# Side-chain replacements in a nanobody against a DUF3240 domain protein

The target was a DUF3240 domain-containing protein from Alphaproteobacteria.

Target sequence: MTLCLLTITTPSAVEDVIVDWFLEQEDIGDFNSMPAFGHGSHEGKMSVAERVTGRSRKTMFQLHLSLPTVERILAKLKKDFAGTEIHYMMSPLMRAGDLTAYEA

Starting nanobody (both chains numbered sequentially, without an antibody scheme): EVQLQASGGGLVQAGGSLRLSCAASRSLDDFLTVGWYRQAPGKQRELVASIVGGSYKRYPDSVKGRFAISRDNAENTVYLQMNSLKPEDTAVYYCNTVLDDGEQFWGQGTQVTVSS

Predicted starting complex, target first:
Amino acid sequence: MTLCLLTITTPSAVEDVIVDWFLEQEDIGDFNSMPAFGHGSHEGKMSVAERVTGRSRKTMFQLHLSLPTVERILAKLKKDFAGTEIHYMMSPLMRAGDLTAYEA
Amino acid sequence: EVQLQASGGGLVQAGGSLRLSCAASRSLDDFLTVGWYRQAPGKQRELVASIVGGSYKRYPDSVKGRFAISRDNAENTVYLQMNSLKPEDTAVYYCNTVLDDGEQFWGQGTQVTVSS
């Protein structure tokens, strides 16, 4: 079973909504969030302040999940948040875990 | 600028129903979220219902199963159907919209009073 790093970027205003949504999914374990700025061609629902600075405030989530779980989560996100600008990346992940459980 | 006009409040007996409407001055698709908040005297404003991304609906436990949020994009209008009303639902209800960075716009409140 392929372990994947799923990276999801969302507007900053929905961070708490997305956190709660992830926590409701039975097969999602721990995940991280971090602030980010988006630059580029898709602006979303920008405030006046964001239009002045030329960048948008984003939250980036990182999850490590099996490939089948990633596919299911992306399909659900697409359905539930169709009108929200969400960007995703999937990459293969060699390993992930708590350091105390690490064994070479 | 965004103008939000809330209506539909009134006096109702416990167990009754009301439907609130909030007309927006621009397309609801311009906003990340649309929703309803309420504030009772001496209390903080609290979320009652929201739609995120046009489809994902959220409710606090205090109203879940009794209240339903919906939207009509053709009319730029957000609705709150309130059923099985209780005296503790008495508050001023405000409609709200939010942009990607958290900038908010608020409507005028509409009073809902539930008598026992």
């Amino acid at each position: 079973m392929t372990l994947c790093l799923l990276t999801i970027t969302t507007p900053s205003a929905v961070e708490d909504v997305i956190v709660d949504w992830f926590l409701e999914q039975e097969d999602i374990g721990d995940f991280n969030s971090m602030p980010a700025f988006g630059h580029g061609s898709h602006e979303g629902k920008m405030s006046v302040a964001e239009r002045v600075t030329g960048r948008s405030r984003k939250t980036m989530f990182q999850l490590h999940l099996s490939l089948p779980t990633v596919e299911r989560i992306l399909a659900k996100l697409k359905k539930d948040f169709a009108g929200t600008e969400i960007h995703y990346m999937m990459s293969p992940l060699m390993r992930a875990g708590d350091l105390t459980a690490y064994e070479a | 600028e965004v103008q939000l006009q809330a209506s539909g409040g009134g006096l109702v007996q416990a167990g009754g129903s009301l439907r609130l409407s909030c007309a927006a001055s621009r397309s609801l698709d311009d906003f990340l979220t649309v929703g309803w908040y309420r504030q009772a005297p001496g209390k903080q404003r609290e979320l009652v219902a929201s739609i995120v991304g046009g489809s994902y609906k959220r409710y606090p436990d205090s109203v879940k199963g009794r209240f339903a949020i919906s939207r009509d994009n053709a009319e730029n209008t957000v609705y709150l159907q309130m059923n099985s009303l209780k005296p503790e639902d008495t508050a001023v209800y405000y409609c709200n919209t939010v942009l990607d960075d958290g900038e908010q716009f608020w409507g005028q409140g509409t009073q809902v009073t539930v008598s026992s």

All structures and binding effects described here were predicted by computation, and none was measured.

## Trial 1

Y56H+R58V altered the nanobody's CDR2. Tyr56 had packed against the target's helical residues Val17, Trp21, Asp80 and Phe81 and hydrogen-bonded to Glu24, while Arg58 had touched Val17 and formed a salt bridge with Asp20. The variant ranked far worse than the starting design and could not be placed reliably on the target. A smaller ring and the loss of a charge pair may both have contributed.

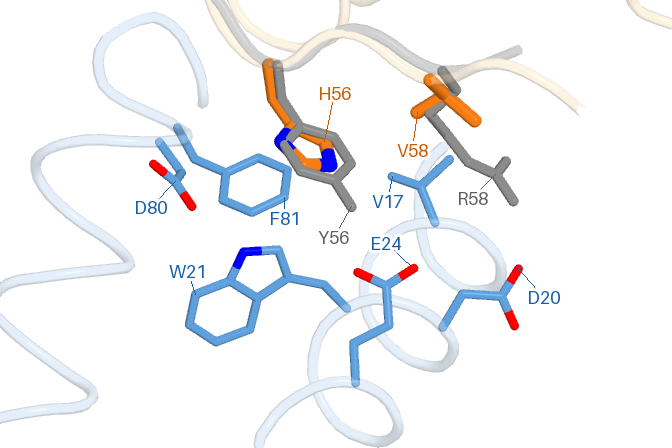
Y56H+R58V near the target's Val17, Asp20, Trp21 and Glu24, with old side chains in gray, new ones in orange and target residues in blue. These views use one predicted model apiece and draw its polar contacts as dashes; some don't hold up in repeat predictions, and the text doesn't count them.

## Trial 2

Y56K+D100F replaced the same tyrosine and Asp100 of CDR3, which had lain against the target's Pro11 and Lys45 and made backbone hydrogen bonds with Ala13 and Lys45. The pair was predicted to be strongly deleterious. No dependable binding geometry emerged, leaving unclear whether the lost ring at 56 or the added ring at 100 mattered more.

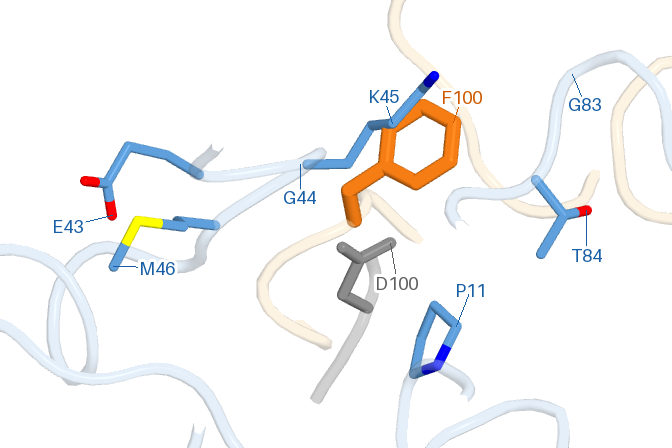
D100F, overlaid on the earlier design's pose, near the target's Pro11, Lys45 and Met46.

## Trial 3

R58L+D101E changed the salt-bridging arginine and CDR3's Asp101, which had hydrogen-bonded to the target's Ser47 and sat close to the like-charged Glu50. This design ranked far worse, and its placement was uncertain. Leucine could not pair with the target's Asp20, a plausible cost, and glutamate retained the negative charge at 101.

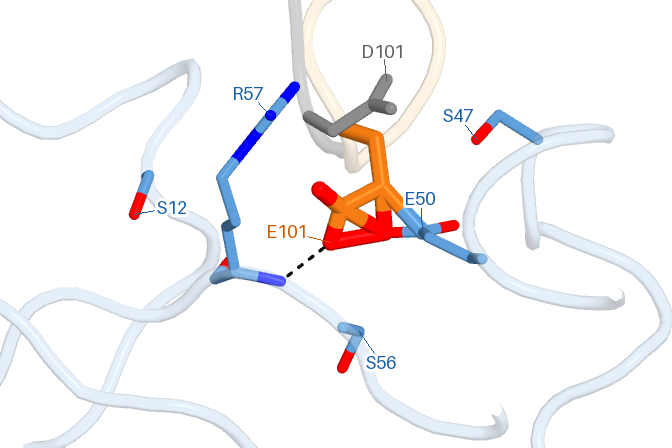
D101E near the target's Ser47, Glu50 and Arg57.

## Trial 4

D101N+G102K removed that negative charge and added a positive one at Gly102, which had only grazed the target's Ala13. The combination was predicted to be harmful. Easing repulsion from the target's Glu50 might have been expected to help, but the modelled complex was too uncertain to explain the result.

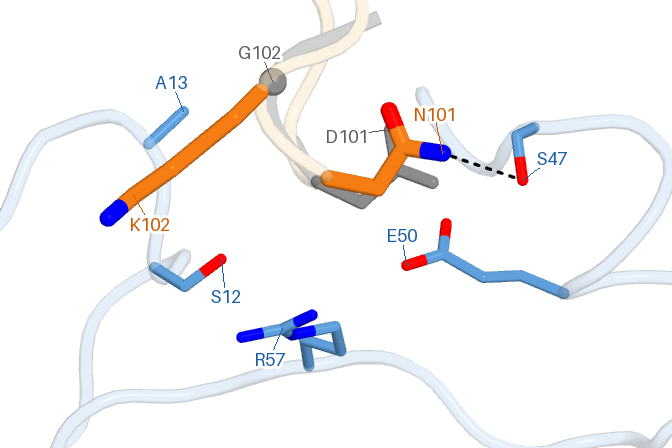
D101N+G102K near the target's Ala13, Ser47 and Glu50.

## Trial 5

T33I+G102Q replaced Thr33 of CDR1, which had brushed the target's Val14, and the same glycine. The variant ranked better and became the running best.

Ile33 packed against Val14, while Gln102 lightly touched the target's Ala49 and Arg57. The binder's Asp100 gained a hydrogen bond to Ser47 but approached Glu50, its Asp101 met Ser12, and its Leu32 lost contact with Ala13, Val14 and Thr84. Exchanging a hydroxyl for hydrocarbon beside a valine plausibly helped, although neither replacement was tested alone.

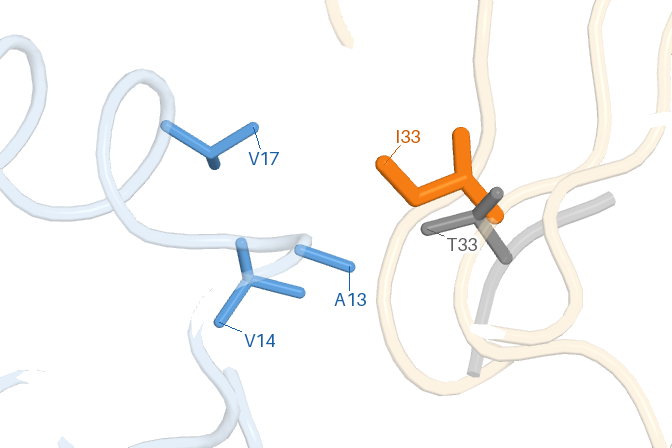
T33I beside the target's Ala13, Val14 and Val17.

## Trial 6

L32F+G53A enlarged CDR1's Leu32, then resting on the target's Pro11, and CDR2's Gly53, which shared a backbone hydrogen bond with the target's Gly83. Together they were predicted to be very harmful, and no trustworthy pose was found. Even a methyl group can crowd a close approach between backbones, though the phenyl ring could equally have been responsible.

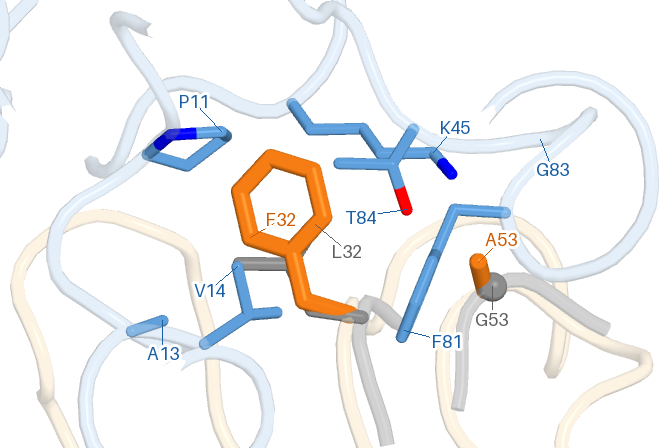
L32F+G53A near the target's Pro11, Val14, Gly83 and Thr84.

## Trial 7

R58K+V98S exchanged the arginine paired with the target's Asp20 and CDR3's Val98, which had skimmed the target's Ala13. The result ranked far below the running best, without a reliable pose. Keeping the positive charge was insufficient in this pairing. Lysine may have lacked arginine's reach and forked hydrogen bonding, or serine may have unsettled CDR3.

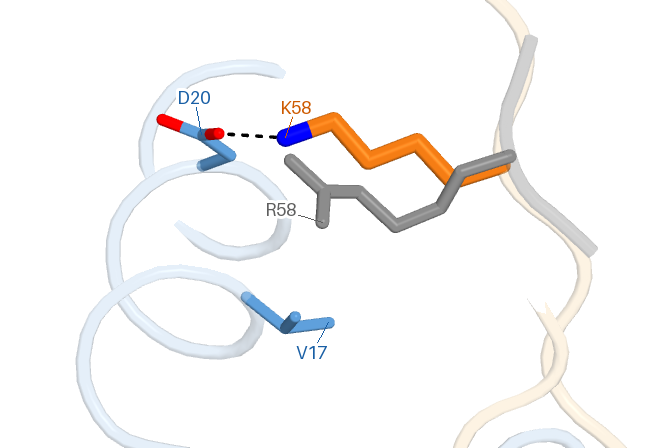
R58K beside the target's Val17 and Asp20.

## Trial 8

V98I+L99D+D100H changed three consecutive CDR3 residues. Val98 had skimmed the target's Ala13, Leu99 by then had no persistent contact, and Asp100 had bonded to Ser47 near Glu50. The set was predicted to be beneficial and was carried forward.

Ile98 and Asp99 engaged the target no more than their predecessors, and His100 only grazed Gly83. However, the binder's Gln102 gained hydrogen bonds to the backbone of Ser12 and Ala13, and its Leu32 regained Val14, while its Asp101 lost packing on Ser12, Ala13 and Arg57. The benefit may have come from a reseated loop and less repulsion from Glu50.

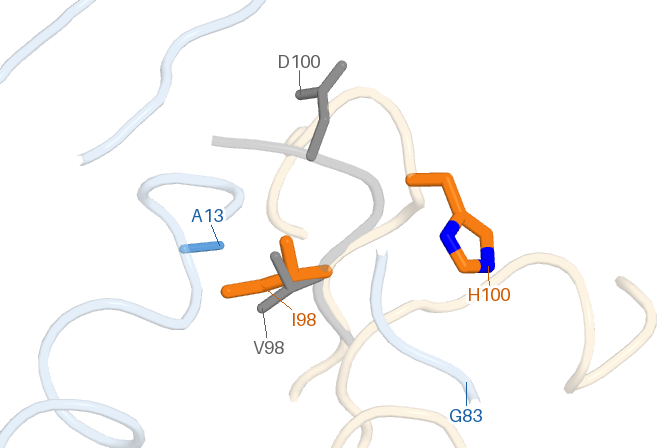
D100H and V98I near the target's Ala13 and Gly83, with the previous binder overlaid on the new pose.

## Trial 9

S55N+Y56K altered Ser55, in light contact with the target's Asp80, and Tyr56, still packed against Val17, Trp21, Asp80 and Phe81. The variant ranked worse. Asn55 touched Asp80 just as lightly, but Lys56 retained only Phe81, suggesting that a flexible, charged chain covered this largely hydrophobic patch less well than a ring.

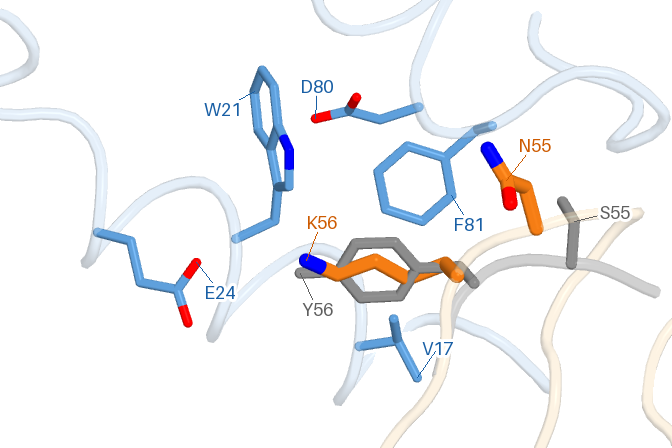
S55N+Y56K near the target's Val17, Trp21, Asp80 and Phe81.

## Trial 10

I33K+G53S+S55A replaced the isoleucine on the target's Val14, the glycine then grazing Gly83 and Thr84, and the serine beside Asp80. The prediction was that these were deleterious. Ser53 packed on Gly83 and hydrogen-bonded to Thr84, but Lys33 gave up Val14 for faint contacts with Ala13 and Val17, and Ala55 made no lasting contact. Lost hydrophobic packing may have outweighed the new hydrogen bonds.

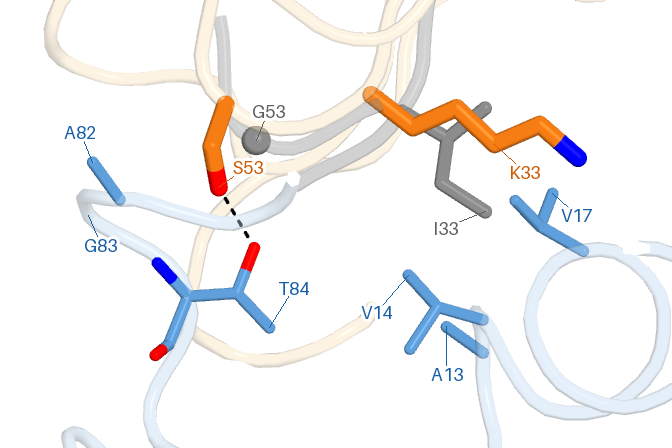
G53S and I33K near the target's Val14, Val17, Gly83 and Thr84.

## Trial 11

Y56L+R58S+D101E replaced the tyrosine and arginine that faced the target's helices, along with Asp101, then barely reaching the target's Arg57. The design ranked worse. Leu56 kept only Phe81, Ser58 lost the Asp20 salt bridge, and the binder's Val52 slipped off Val14. Glu101 packed on Met46 and Ser47, apparently too little to offset the losses in CDR2.

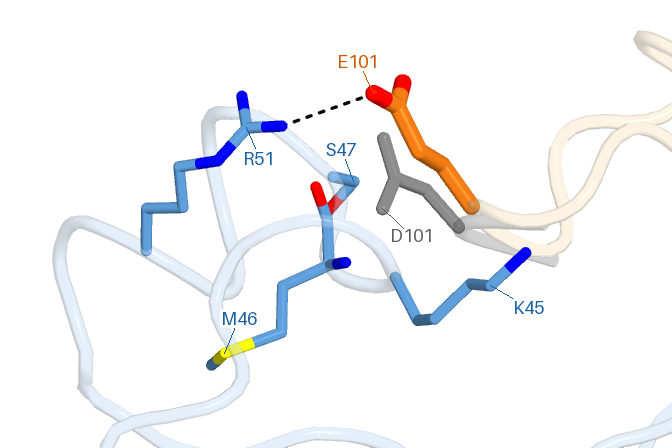
D101E near the target's Lys45, Met46 and Ser47.

## Trial 12

L32K+R58N changed Leu32, packed against the target's Pro11, Val14 and Thr84, and Arg58, still paired with Asp20. A large drop in rank followed, and the binder had no well-defined position. Putting a charge against a mostly nonpolar surface and removing one from a salt bridge could each have been costly.

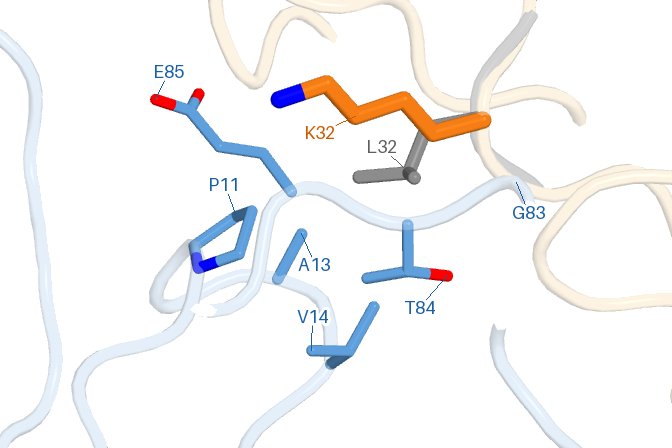
L32K, overlaid on the earlier design's pose, near the target's Pro11, Val14 and Thr84.

## Trial 13

Y56K+Q104E combined lysine at the helix-facing tyrosine with a change to CDR3's Gln104, which had no stable target contact. This pair was predicted to be harmful. Lys56 reached the target's Trp21, Asp80 and Phe81 but not Val17, and Glu104 stayed clear of the target. The missing ring was again the likelier cause.

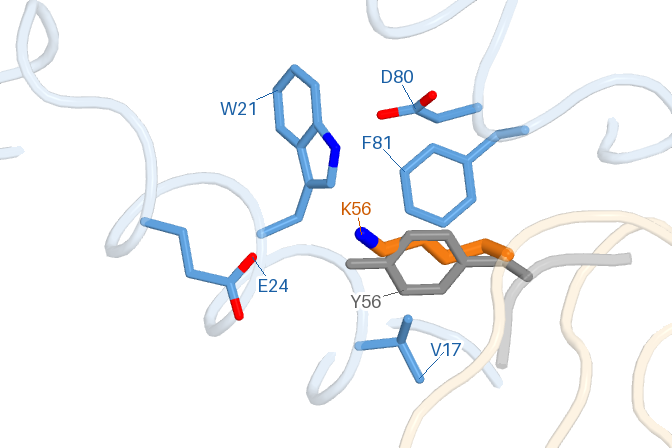
Y56K near the target's Val17, Trp21, Asp80 and Phe81.

## Trial 14

G53L+I98P replaced the glycine beside the target's Gly83 and Thr84 and the isoleucine grazing Ala13. The variant ranked far worse, with no credible pose. Leucine may have been too bulky so near the target loop, or proline may have distorted the base of CDR3.

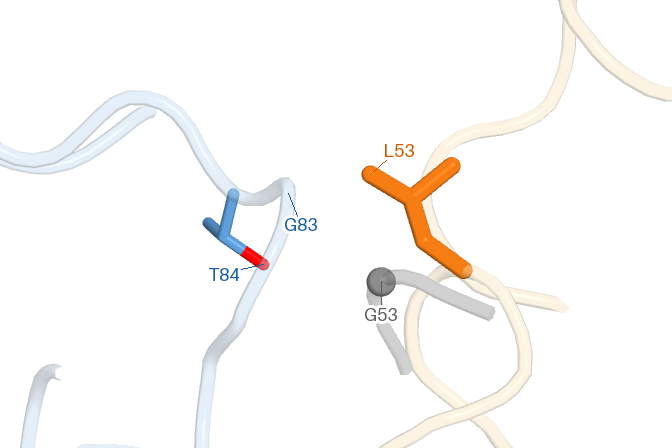
G53L beside the target's Gly83 and Thr84.

## Trial 15

S55N+Y56K+E103R revisited the serine by the target's Asp80 and the neighbouring tyrosine, and reversed the charge of CDR3's Glu103, which had no regular target contact. The three were predicted to be strongly deleterious.

Asn55 hydrogen-bonded to the backbone of the target's Lys79, but Lys56 held only Phe81, and the binder's Gln102 lost its packing on Arg57. The drop exceeded that in trial 9, implicating E103R. Any such effect was probably indirect, since Arg103 also made no lasting contact.

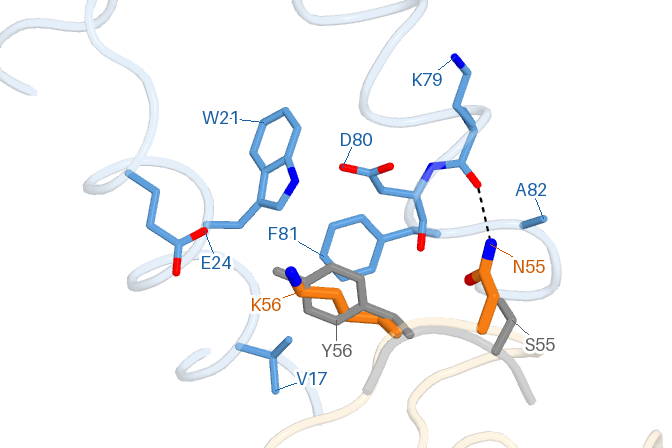
S55N and Y56K near the target's Trp21, Lys79, Asp80 and Phe81.

## Trial 16

G54L+S55N replaced CDR2's Gly54, which had no consistent target contact, and the serine brushing the target's Asp80. The variant ranked better and became the running best.

Leu54 packed on the target's Ala82 and Gly83 and formed a backbone hydrogen bond with Ala82. Asn55 only brushed Lys79 and Asp80, and the binder's Gln102 lost its packing on Arg57. Leucine's new coverage of the target loop was the likelier source of the gain, although it was not tested alone.

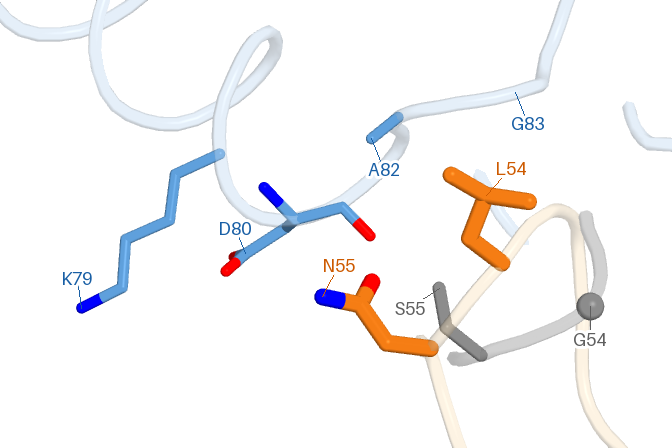
G54L+S55N near the target's Lys79, Asp80, Ala82 and Gly83.

## What the predictions favored

The design from trial 16 was the best overall. It carried T33I+G54L+S55N+V98I+L99D+D100H+G102Q, ranked far better than the start and had a confidently predicted interface.

Final sequence: EVQLQASGGGLVQAGGSLRLSCAASRSLDDFLIVGWYRQAPGKQRELVASIVGLNYKRYPDSVKGRFAISRDNAENTVYLQMNSLKPEDTAVYYCNTIDHDQEQFWGQGTQVTVSS

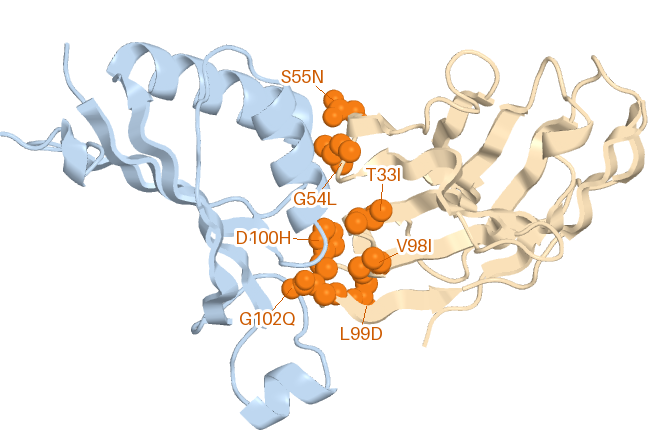
The final complex, with the target in pale blue, the binder in pale orange and side chains that differ from the start as orange spheres.

The predictions favored a hydrophobic centre, with the binder's Leu32, Ile33 and Val52 around the target's Val14, and Leu54 on Ala82 and Gly83. They also favored tyrosine at binder position 56, spanning the target's Val17, Trp21, Asp80 and Phe81, and arginine at 58, paired with Asp20. Every variant that changed Tyr56 or Arg58 ranked lower, although always with other replacements present.

In CDR3, polar side chains were favored. In the final model, His100 hydrogen-bonded to the target's Glu85 and Gln102 to the backbone of Ser12, Ala13 and Arg57. Asp101 lay against the target's Lys45, Met46 and Ser47, despite the nearby charge of Glu50.

The predictions argued against combinations that removed the ring at binder position 56, replaced the arginine at 58 even with lysine, put lysine at 32 or 33, enlarged Leu32 or Gly53, or introduced proline at 98 or arginine at 103.